User: The target is 3-dehydroquinate dehydratase from Weissella soli.

Target sequence: MLKIGNAQATAKRPIIATSITAQNVTELLAQMKLANASAADVIEWRIDYLLAKQPVDSALIRQVRQTVIKPMIFTWRTATEGGLFGFNAKMYRKLYLLAIKAGFEAIDIEAAWLFEMTPLLTAARQHRVVVIGSYHHPKRTPNDLRAHFDKLFSAPVDVVKVATFANDAADVDRLQTVSADYAAHQVKPLITMAMGSVGQRSRLEGLRYGSELTFGALVNASAPGQLALADLAKHFSTH

Starting binder sequence: SEELIRLLMRFFGYDLDDEDSEELMEIFREAYDNDPDDFKDLVRATVRFKARFGGADEEEAEELLALA

Predicted structure:
Amino acid sequence: MLKIGNAQATAKRPIIATSITAQNVTELLAQMKLANASAADVIEWRIDYLLAKQPVDSALIRQVRQTVIKPMIFTWRTATEGGLFGFNAKMYRKLYLLAIKAGFEAIDIEAAWLFEMTPLLTAARQHRVVVIGSYHHPKRTPNDLRAHFDKLFSAPVDVVKVATFANDAADVDRLQTVSADYAAHQVKPLITMAMGSVGQRSRLEGLRYGSELTFGALVNASAPGQLALADLAKHFSTH
Amino acid sequence: SEELIRLLMRFFGYDLDDEDSEELMEIFREAYDNDPDDFKDLVRATVRFKARFGGADEEEAEELLALA
């Protein structure tokens, strides 16, 4: 079962996460305090939203970690996969190493960059930081979906994450079918969701298809089709 | 261990003479010193992953796997 810090998925309840997408330091720290007091089990920091506006340094990373008691995921969603700030290998390694040293419980590394990040994988392992290997398609559910799953499950990561945009119900069905198949035959924990309004049900139904974490919106949605965090928490608290 | 770490740096495309590479090599040295068998397991996993999905020099991959 998926575990991030002290947060653990069960057969009946996924880890419920929320993403903080603040674009200045004042809002970042305020929203981190709100998230820490919220129903979320885990707090993801989408640093690409801040990087689009200003540099991020070691003092800020440490300050964010100290502001939040709950487990955290450190995430730079690159522009290639639908985020707000383009990949730069040297900056990516530097910021991720700082997050590992600051005690973030998990990091999200996109599969596209894993070949350049062996030092990060090494440092994460030494510090017992969970490595989430991820793939996102912000516009569609690709025809070669299984190839992306194969790559991620073969990667030296702890957790596999796949999120793809669903343009119709068949896209949702296709993702959920593949998700269930890999969850039944592979040992690494899996996170999957169909993005967009058509795919919204996948954020509630994920456990049926082997997904062990779902995201809810606290302040702003970080991906299309997210439900309010309070609604997610209520949904899973009655089951 | 230095031979393994230098080959690993080259295999993943890091310039050994680049001053920034010394920090990266120190990460590998610390991991090796702390638990060499665990470090070698990670090396094997990353080399196999790159060879399968990332395009790799087969001779370099074989050398690394032999050292690990």
């Amino acid at each position: 079962m998926l575990k991030i810090g002290n947060a653990q998925a069960t057969a009946k309840r996924p880890i419920i996460a929320t993403s903080i997408t603040a674009q200045n330091v004042t809002e970042l720290l305020a929203q981190m305090k709100l998230a820490n007091a919220s129903a979320a089990d885990v707090i993801e920091w989408r640093i690409d939203y801040l990087l689009a506006k200003q540099p991020v340094d070691s003092a800020l990373i440490r300050q964010v970690r100290q502001t939040v008691i709950k487990p955290m995921i450190f995430t730079w969603r690159t522009a290639t996969e639908g985020g707000l700030f383009g990949f730069n290998a040297k900056m990516y390694r530097k910021l991720y190493l700082l997050a590992i040293k600051a005690g973030f419980e998990a990091i999200d590394i996109e599969a596209a960059w894993l070949f350049e990040m062996t030092p990060l994988l090494t440092a994460a392992r030494q510090h017992r930081v969970v490595v989430i290997g991820s793939y996102h398609h912000p516009k569609r559910t690709p025809n070669d979906l299984r190839a992306h799953f194969d790559k991620l499950f073969s990667a030296p990561v702890d957790v596999v994450k796949v999120a793809t945009f669903a343009n119709d119900a068949a896209d949702v069905d296709r993702l959920q079918t593949v998700s269930a198949d890999y969850a039944a035959h592979q040992v690494k924990p899996l996170i999957t969701m169909a993005m967009g309004s058509v795919g919204q049900r996948s954020r509630l139904e994920g456990l049926r298809y082997g997904s062990e974490l779902t995201f809810g919106a606290l302040v702003n949605a970080s991906a299309p089709g997210q439900l309010a965090l309070a609604d997610l928490a209520k949904h899973f608290s009655t089951h | 261990s230095e031979e393994l770490i230098r080959l690993l740096m080259r295999f993943f495309g890091y310039d050994l003479d680049d001053e920034d590479s010394e920090e990266l090599m120190e990460i590998f040295r610390e991991a090796y010193d702390n638990d060499p068998d665990d470090f070698k397991d990670l090396v094997r996993a990353t080399v196999r992953f790159k060879a399968r999905f990332g395009g790799a020099d087969e001779e370099e991959a074989e050398e690394l796997l032999a050292l690990a």

Expert: Every structure and outcome here is a computed prediction, with no laboratory measurement behind it.

User: The first round tries p.Phe28Ser in the binder's second helix, where the phenylalanine rests against the target's Thr118, Pro119 and Thr122. What is the predicted effect on binding?

Expert: Decline. Serine only grazes Thr122. The binder's Met9 and Glu23 pick up contacts, while its Asp20 loses a salt bridge to the target's Lys90. A side chain this small probably leaves bare the surface that the ring covered, so Phe28 stays.

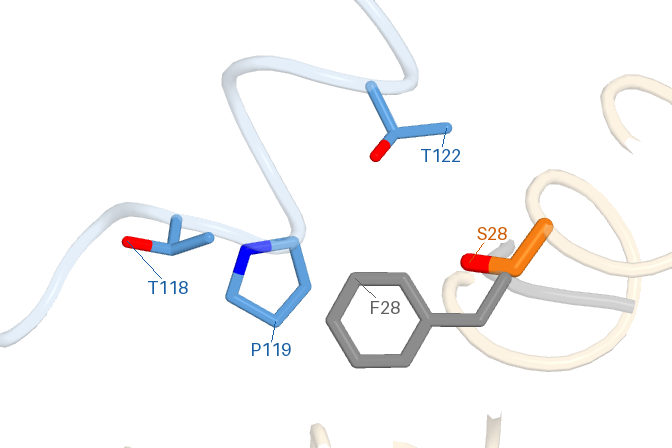
The p.Phe28Ser change, with the old side chain in gray, the new one in orange, and the target's Thr118, Pro119 and Thr122 in blue. Here and below, any dashes link polar atoms that lie close in one sampled model; the text counts only contacts that most of the models share.

User: Ala45, in the binder's third helix, just brushes the target's Pro156. True or false: p.Ala45Gly is predicted to outperform the baseline, the best design so far.

Expert: False, the two are predicted to tie. Glycine keeps the same faint contact with Pro156, which suggests that the alanine's methyl group adds little to the interface. The baseline is unchanged.

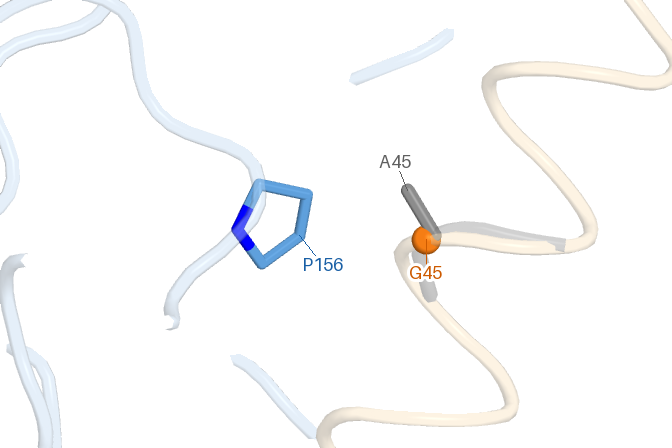
The p.Ala45Gly change beside the target's Pro156.

User: Further along that helix, Phe53 lies against the target's Phe115, Lys151 and Ser154. Would p.Phe53Ile leave predicted binding unaffected?

Expert: No, it would drop sharply. Isoleucine still reaches Phe115 and Lys151 but not Ser154, which the binder's Arg52 now leans on. The binder's Phe49 also loses contact with the target's Phe115. A shorter, branched side chain probably cannot replace the flat ring in this aromatic cluster.

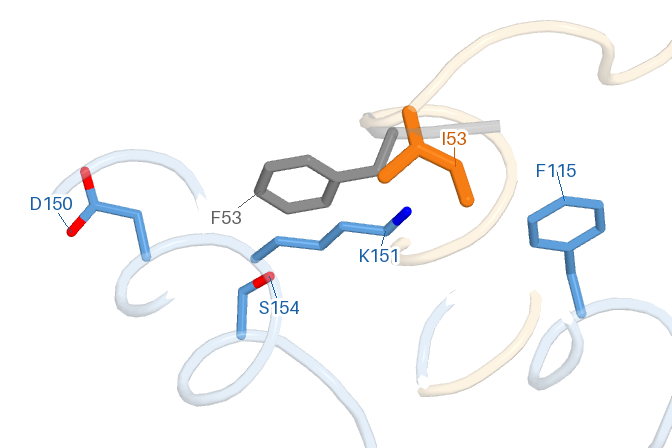
The p.Phe53Ile change with the target's Phe115, Asp150, Lys151 and Ser154.

User: Leu42, also in the binder's third helix, touches the target's Thr122 and Arg125. Is the p.Leu42Ile variant predicted to be a stronger binder than the baseline, or a weaker one?

Expert: A weaker one. Isoleucine keeps Arg125 but lets go of Thr122. The two side chains are equally large and similarly hydrophobic, so shape is the likely cause: isoleucine branches nearer the backbone and seems unable to span both target residues.

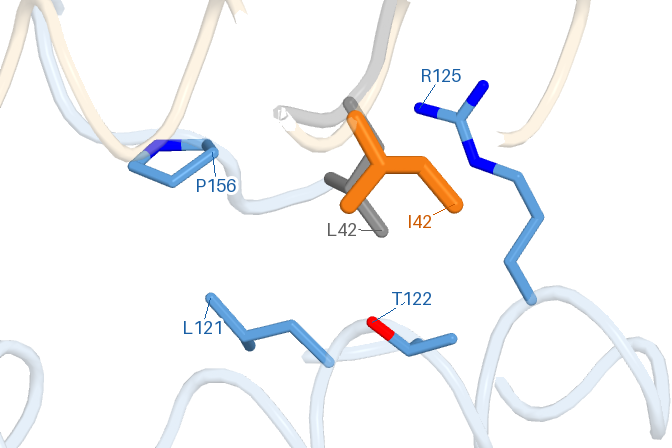
The p.Leu42Ile change with the target's Leu121, Thr122, Arg125 and Pro156.

User: Ile27, in the binder's second helix, nestles against the target's Leu97, Thr122 and Ala123. Could p.Ile27Leu boost the predicted affinity?

Expert: No, it likely reduces it. Leucine holds on to Leu97 and Ala123 but loses Thr122, and a new contact between the binder's Glu23 and Leu97 does not make up for that. This swap is the reverse of the previous one, yet it costs contact with the same threonine. Each position apparently needs its own branching pattern.

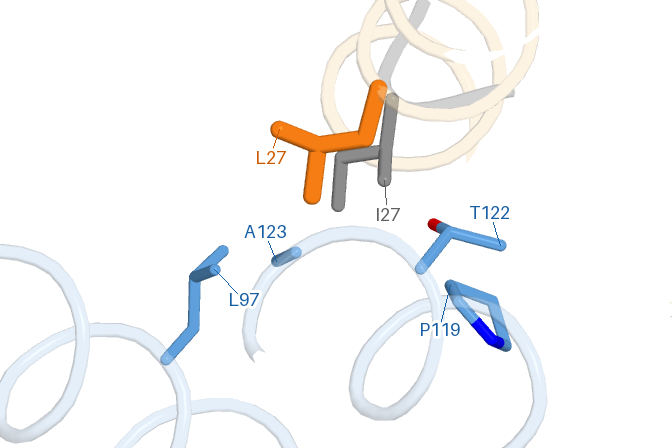
The p.Ile27Leu change with the target's Leu97, Pro119, Thr122 and Ala123.

User: Back to the binder's Phe28, which sits on the target's Thr118, Pro119 and Thr122. Does predicted binding survive p.Phe28Tyr intact?

Expert: Yes, and it improves. Tyrosine keeps an aromatic ring over Pro119 and Thr122, though contact with Thr118 goes, as does that between the binder's Phe53 and the target's Phe115. The added hydroxyl makes no hydrogen bond to the target, so the contacts do not explain the gain. Tyr28 is carried forward in the new baseline.

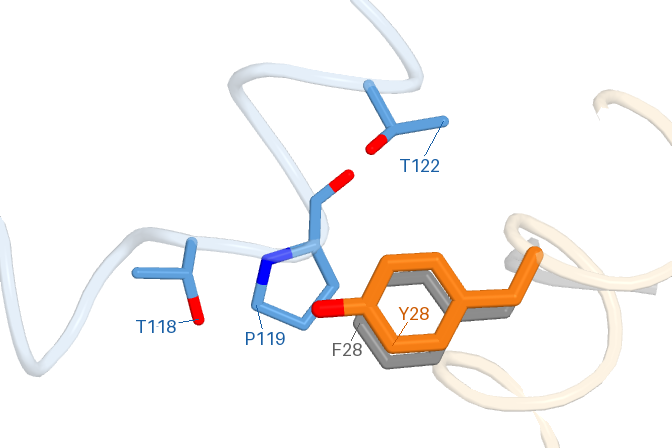
The p.Phe28Tyr change with the target's Thr118, Pro119 and Thr122.

User: Tyr14, in the loop between the binder's first two helices, touches the target's Arg93 and Pro119 and hydrogen-bonds to the backbone of Glu116. What verdict describes the predicted effect of p.Tyr14Phe?

Expert: Improvement. Phenylalanine stays against Arg93 and Pro119 and gives up the hydrogen bond. The ring seems to be what matters here. A hydroxyl must shed water to enter an interface, and this one's bond may not have repaid that cost. Phe14 joins Tyr28 in the baseline.

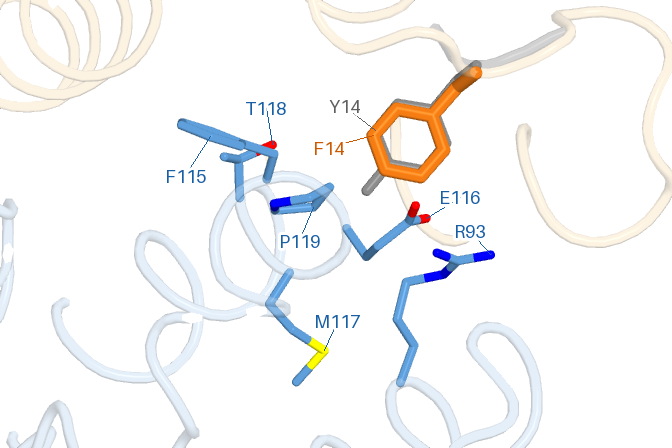
The p.Tyr14Phe change with the target's Arg93, Pro119 and the stretch from Phe115 to Thr118.

User: The binder's Tyr28 now covers the target's Pro119 and Thr122. True or false: p.Tyr28Leu is predicted to beat the baseline.

Expert: False, it is expected to fall far short. Leucine touches the same residues, but its neighbors in the binder shift: Ile27 loses the target's Pro119 and Thr122, and Leu24 trades Arg93 for Leu120. Hydrophobicity alone appears insufficient, perhaps because a broad ring helps seat the whole second helix.

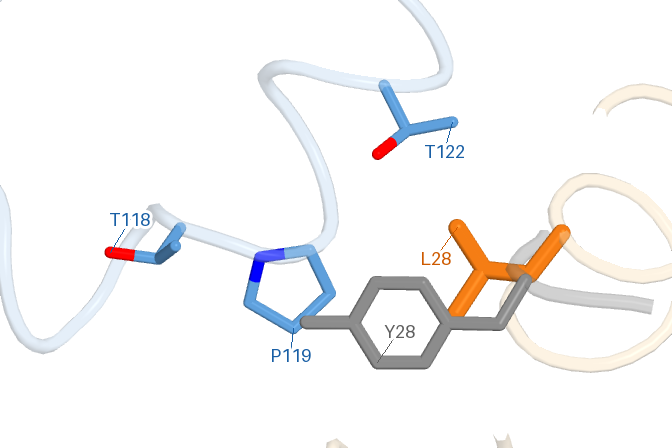
The p.Tyr28Leu change with the target's Thr118, Pro119 and Thr122.

User: The binder's Ala45 has only its glancing contact with the target's Pro156. Would p.Ala45Gln leave predicted binding unaffected?

Expert: Yes, essentially. Glutamine merely skims Arg125 and Pro156. The target's Arg125 gains a salt bridge from the binder's Asp41 and a backbone hydrogen bond with Asp38, while the binder's Glu23 and Asn34 lose their links to the target's Leu97 and Gln126. Position 45 probably lies at the rim, with room to spare. Alanine stays.

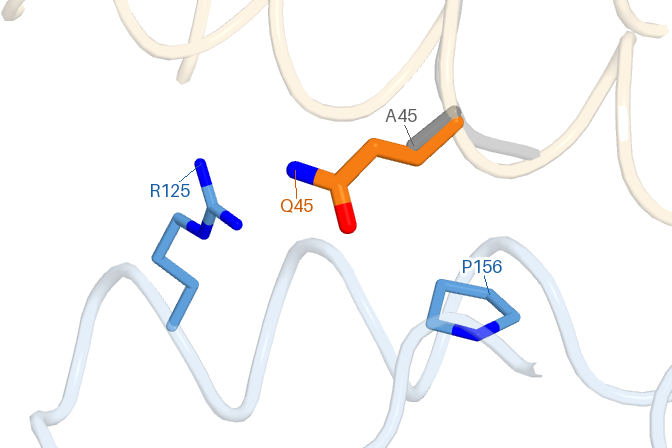
The p.Ala45Gln change with the target's Arg125 and Pro156.

User: Phe14, in the binder's loop, rests on the target's Arg93 and Pro119. Does p.Phe14Gln make a stronger or a weaker binder in the predictions?

Expert: A much weaker one. Glutamine keeps Pro119 but loses Arg93, and the binder's Glu23 and Asn34 contacts drop away too. Tyrosine and phenylalanine both offer a flat face to the arginine and the proline, which a flexible polar chain probably cannot imitate.

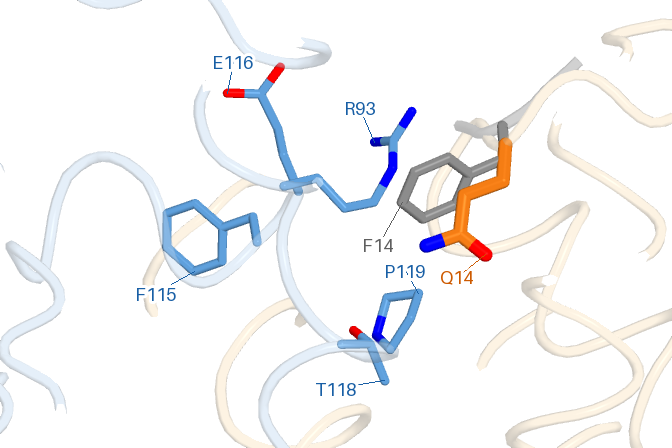
The p.Phe14Gln change with the target's Arg93, Phe115, Glu116, Thr118 and Pro119.

User: Phe49, in the binder's third helix, is surrounded by the target's Leu114, Phe115, Lys151, Ser154, Ala155 and Pro156. Could p.Phe49Tyr raise the predicted affinity?

Expert: No, it likely stays level. Tyrosine keeps all of those contacts and adds none. The ring presumably does the work, and the site accommodates a hydroxyl without rewarding it. The baseline keeps Phe49.

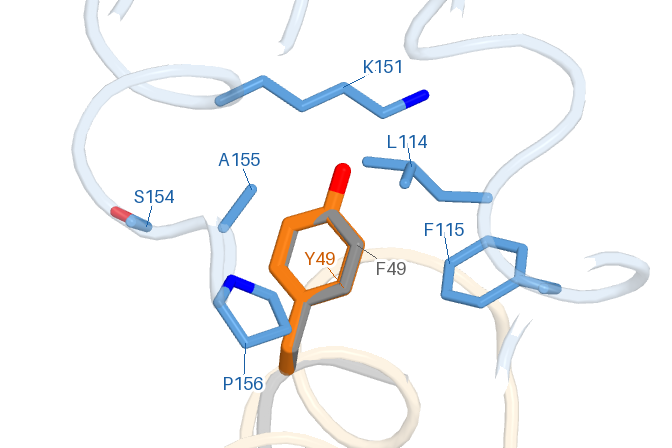
The p.Phe49Tyr change with the target's Leu114, Phe115, Lys151, Ser154, Ala155 and Pro156.

User: Next door, the binder's Lys50 leans on the target's Phe115. Does predicted binding come through p.Lys50Ala intact?

Expert: No, it weakens. Alanine still touches Phe115, but farther away the binder's Ile27 loses the target's Pro119, and Asn34 loses its hydrogen bond to Gln126. Lysine's long hydrocarbon stem may cover the target's ring better than a methyl group does, though the contacts leave the cause open.

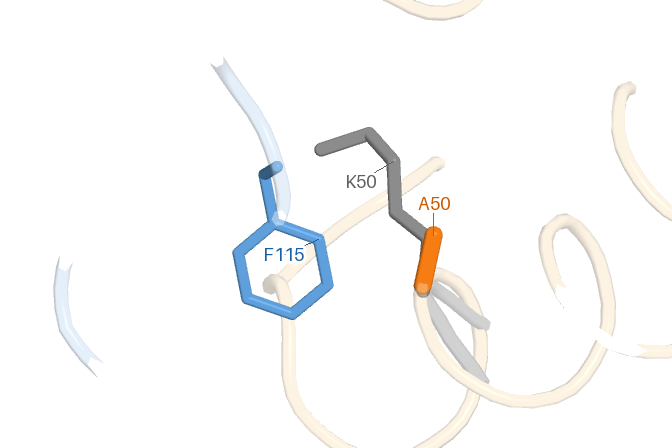
The p.Lys50Ala change beside the target's Phe115.

User: Consider p.Tyr28His, replacing the binder's tyrosine over the target's Pro119 and Thr122. What is predicted for binding?

Expert: Decline, and a steep one. Histidine touches both residues and even forms hydrogen bonds to Thr122 and the backbone of Pro119, while the binder's Met9 also reaches that proline. As with leucine, however, the binder's Ile27 loses Pro119 and Thr122, and Leu24 loses Arg93. The smaller, more polar ring probably seats the helix less well, and the new hydrogen bonds do not compensate.

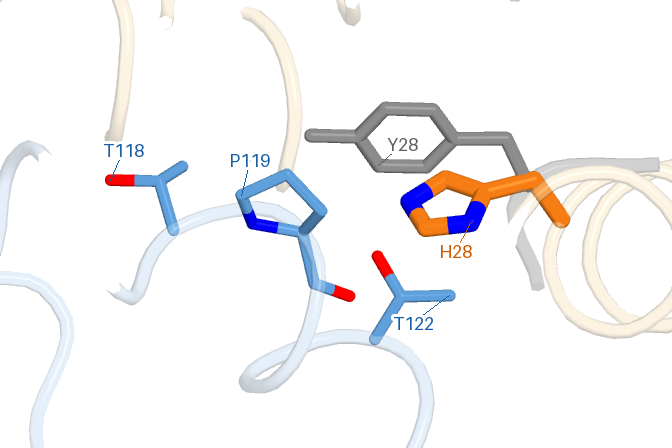
The p.Tyr28His change with the target's Thr118, Pro119 and Thr122.

User: In the baseline, Asn34 of the binder's second helix hydrogen-bonds to the target's Gln126. True or false: p.Asn34Met would outperform the baseline in predicted binding.

Expert: False, it would underperform. Methionine makes only fleeting contact with Gln126, and the binder's Ile27 slips off the target's Pro119. A polar partner probably suits the glutamine better. Still, the same hydrogen bond vanished with p.Ala45Gln at no overall cost, so its loss may not be the whole explanation.

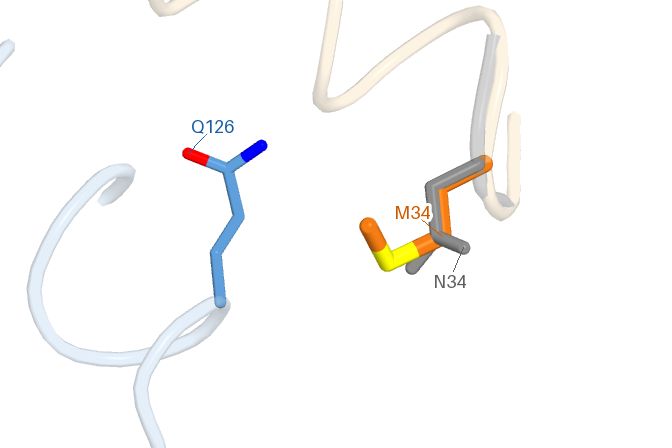
The p.Asn34Met change beside the target's Gln126.

User: Now p.Ala45Gly comes up again, this time on the baseline with Phe14 and Tyr28. The binder's alanine still lightly touches the target's Pro156. Would predicted binding be unaffected?

Expert: Yes, essentially unaffected. Glycine makes no lasting contact with the target. As with glutamine, the binder's Asp41 gains a salt bridge to the target's Arg125 while the Glu23 and Asn34 contacts lapse. Alanine, glycine and glutamine all fare alike, so this side chain seems to contribute little. The baseline stands.

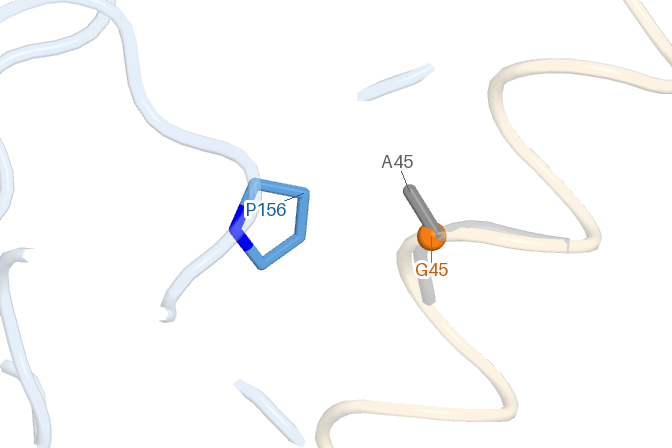
The p.Ala45Gly change on the updated baseline, with the target's Pro156.

User: What about p.Tyr28Lys, again replacing the binder's ring against the target's Pro119 and Thr122? Is that a stronger or a weaker predicted binder?

Expert: A weaker one, although the drop is smaller than with leucine or histidine. Lysine hydrogen-bonds to Thr122 but no longer lies across it or Pro119. The binder's Ile27 loses Pro119 too, and its Glu23 and Asn34 contacts go. Taken together, the variants at position 28 suggest that this patch prefers a large, six-membered aromatic ring.

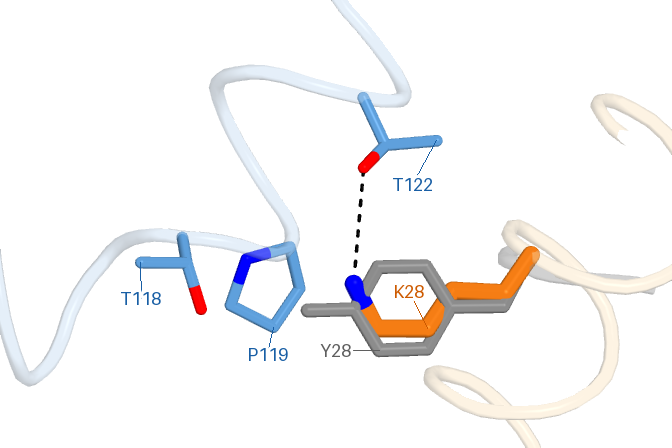
The p.Tyr28Lys change with the target's Thr118, Pro119 and Thr122.

User: Gly54, in the binder's third helix, only just meets the target's Phe115. Could p.Gly54Leu boost the predicted affinity?

Expert: No, it likely reduces it greatly. Leucine does press against Phe115, but the binder's Phe49 loses that residue, and its Leu24 and Ile27 lose the target's Arg93 and Pro119, respectively. The added bulk may wedge the proteins apart, or the backbone may need glycine's flexibility here.

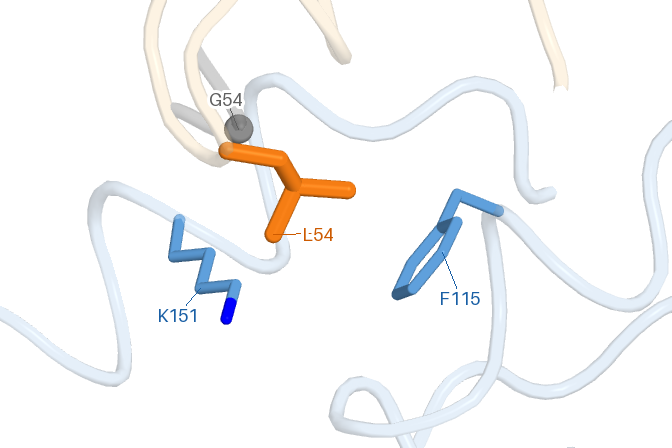
The p.Gly54Leu change with the target's Phe115 and Lys151.

User: Which design comes out best overall?

Expert: The one carrying p.Phe28Tyr and p.Tyr14Phe. It is predicted to bind better than the starting design, and its interface is modelled with confidence.

Final binder sequence: SEELIRLLMRFFGFDLDDEDSEELMEIYREAYDNDPDDFKDLVRATVRFKARFGGADEEEAEELLALA

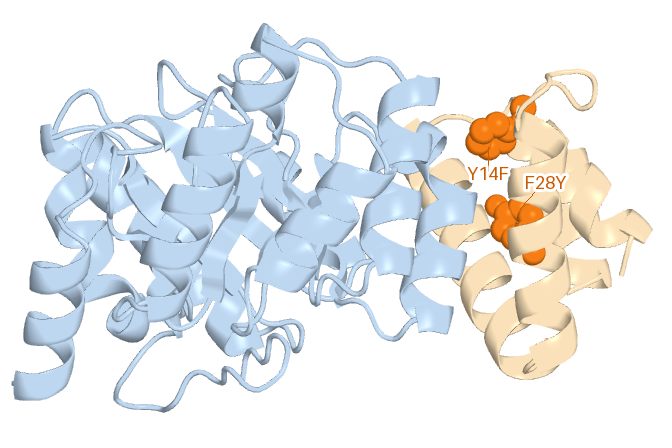
The final complex, with the target in pale blue, the binder in pale orange, and the side chains that differ from the start as orange spheres.

User: What does this target want from a binder?

Expert: The predictions favor aromatic rings and closely fitted hydrophobic side chains on two neighboring patches. Around the target's Arg93, Pro119 and Thr122, they prefer phenylalanine at binder position 14, tyrosine at 28, isoleucine at 27 and leucine at 42. Around the target's Phe115, Lys151 and Ser154, they favor phenylalanine or tyrosine at binder position 49 and phenylalanine at 53, with lysine preferred to alanine at 50 and glycine to leucine at 54.

Among the binder's polar residues, Asn34 does better than methionine opposite the target's Gln126. Its Asp18 and Asp38 form modelled salt bridges to the target's Lys90 and Arg125, though neither aspartate was varied. Binder position 45 tolerates each residue tried.

The predictions argue against replacing the large rings with smaller or flexible side chains, treating leucine and isoleucine as interchangeable, adding bulk at position 54, or giving up a snug aromatic fit for extra hydrogen bonds.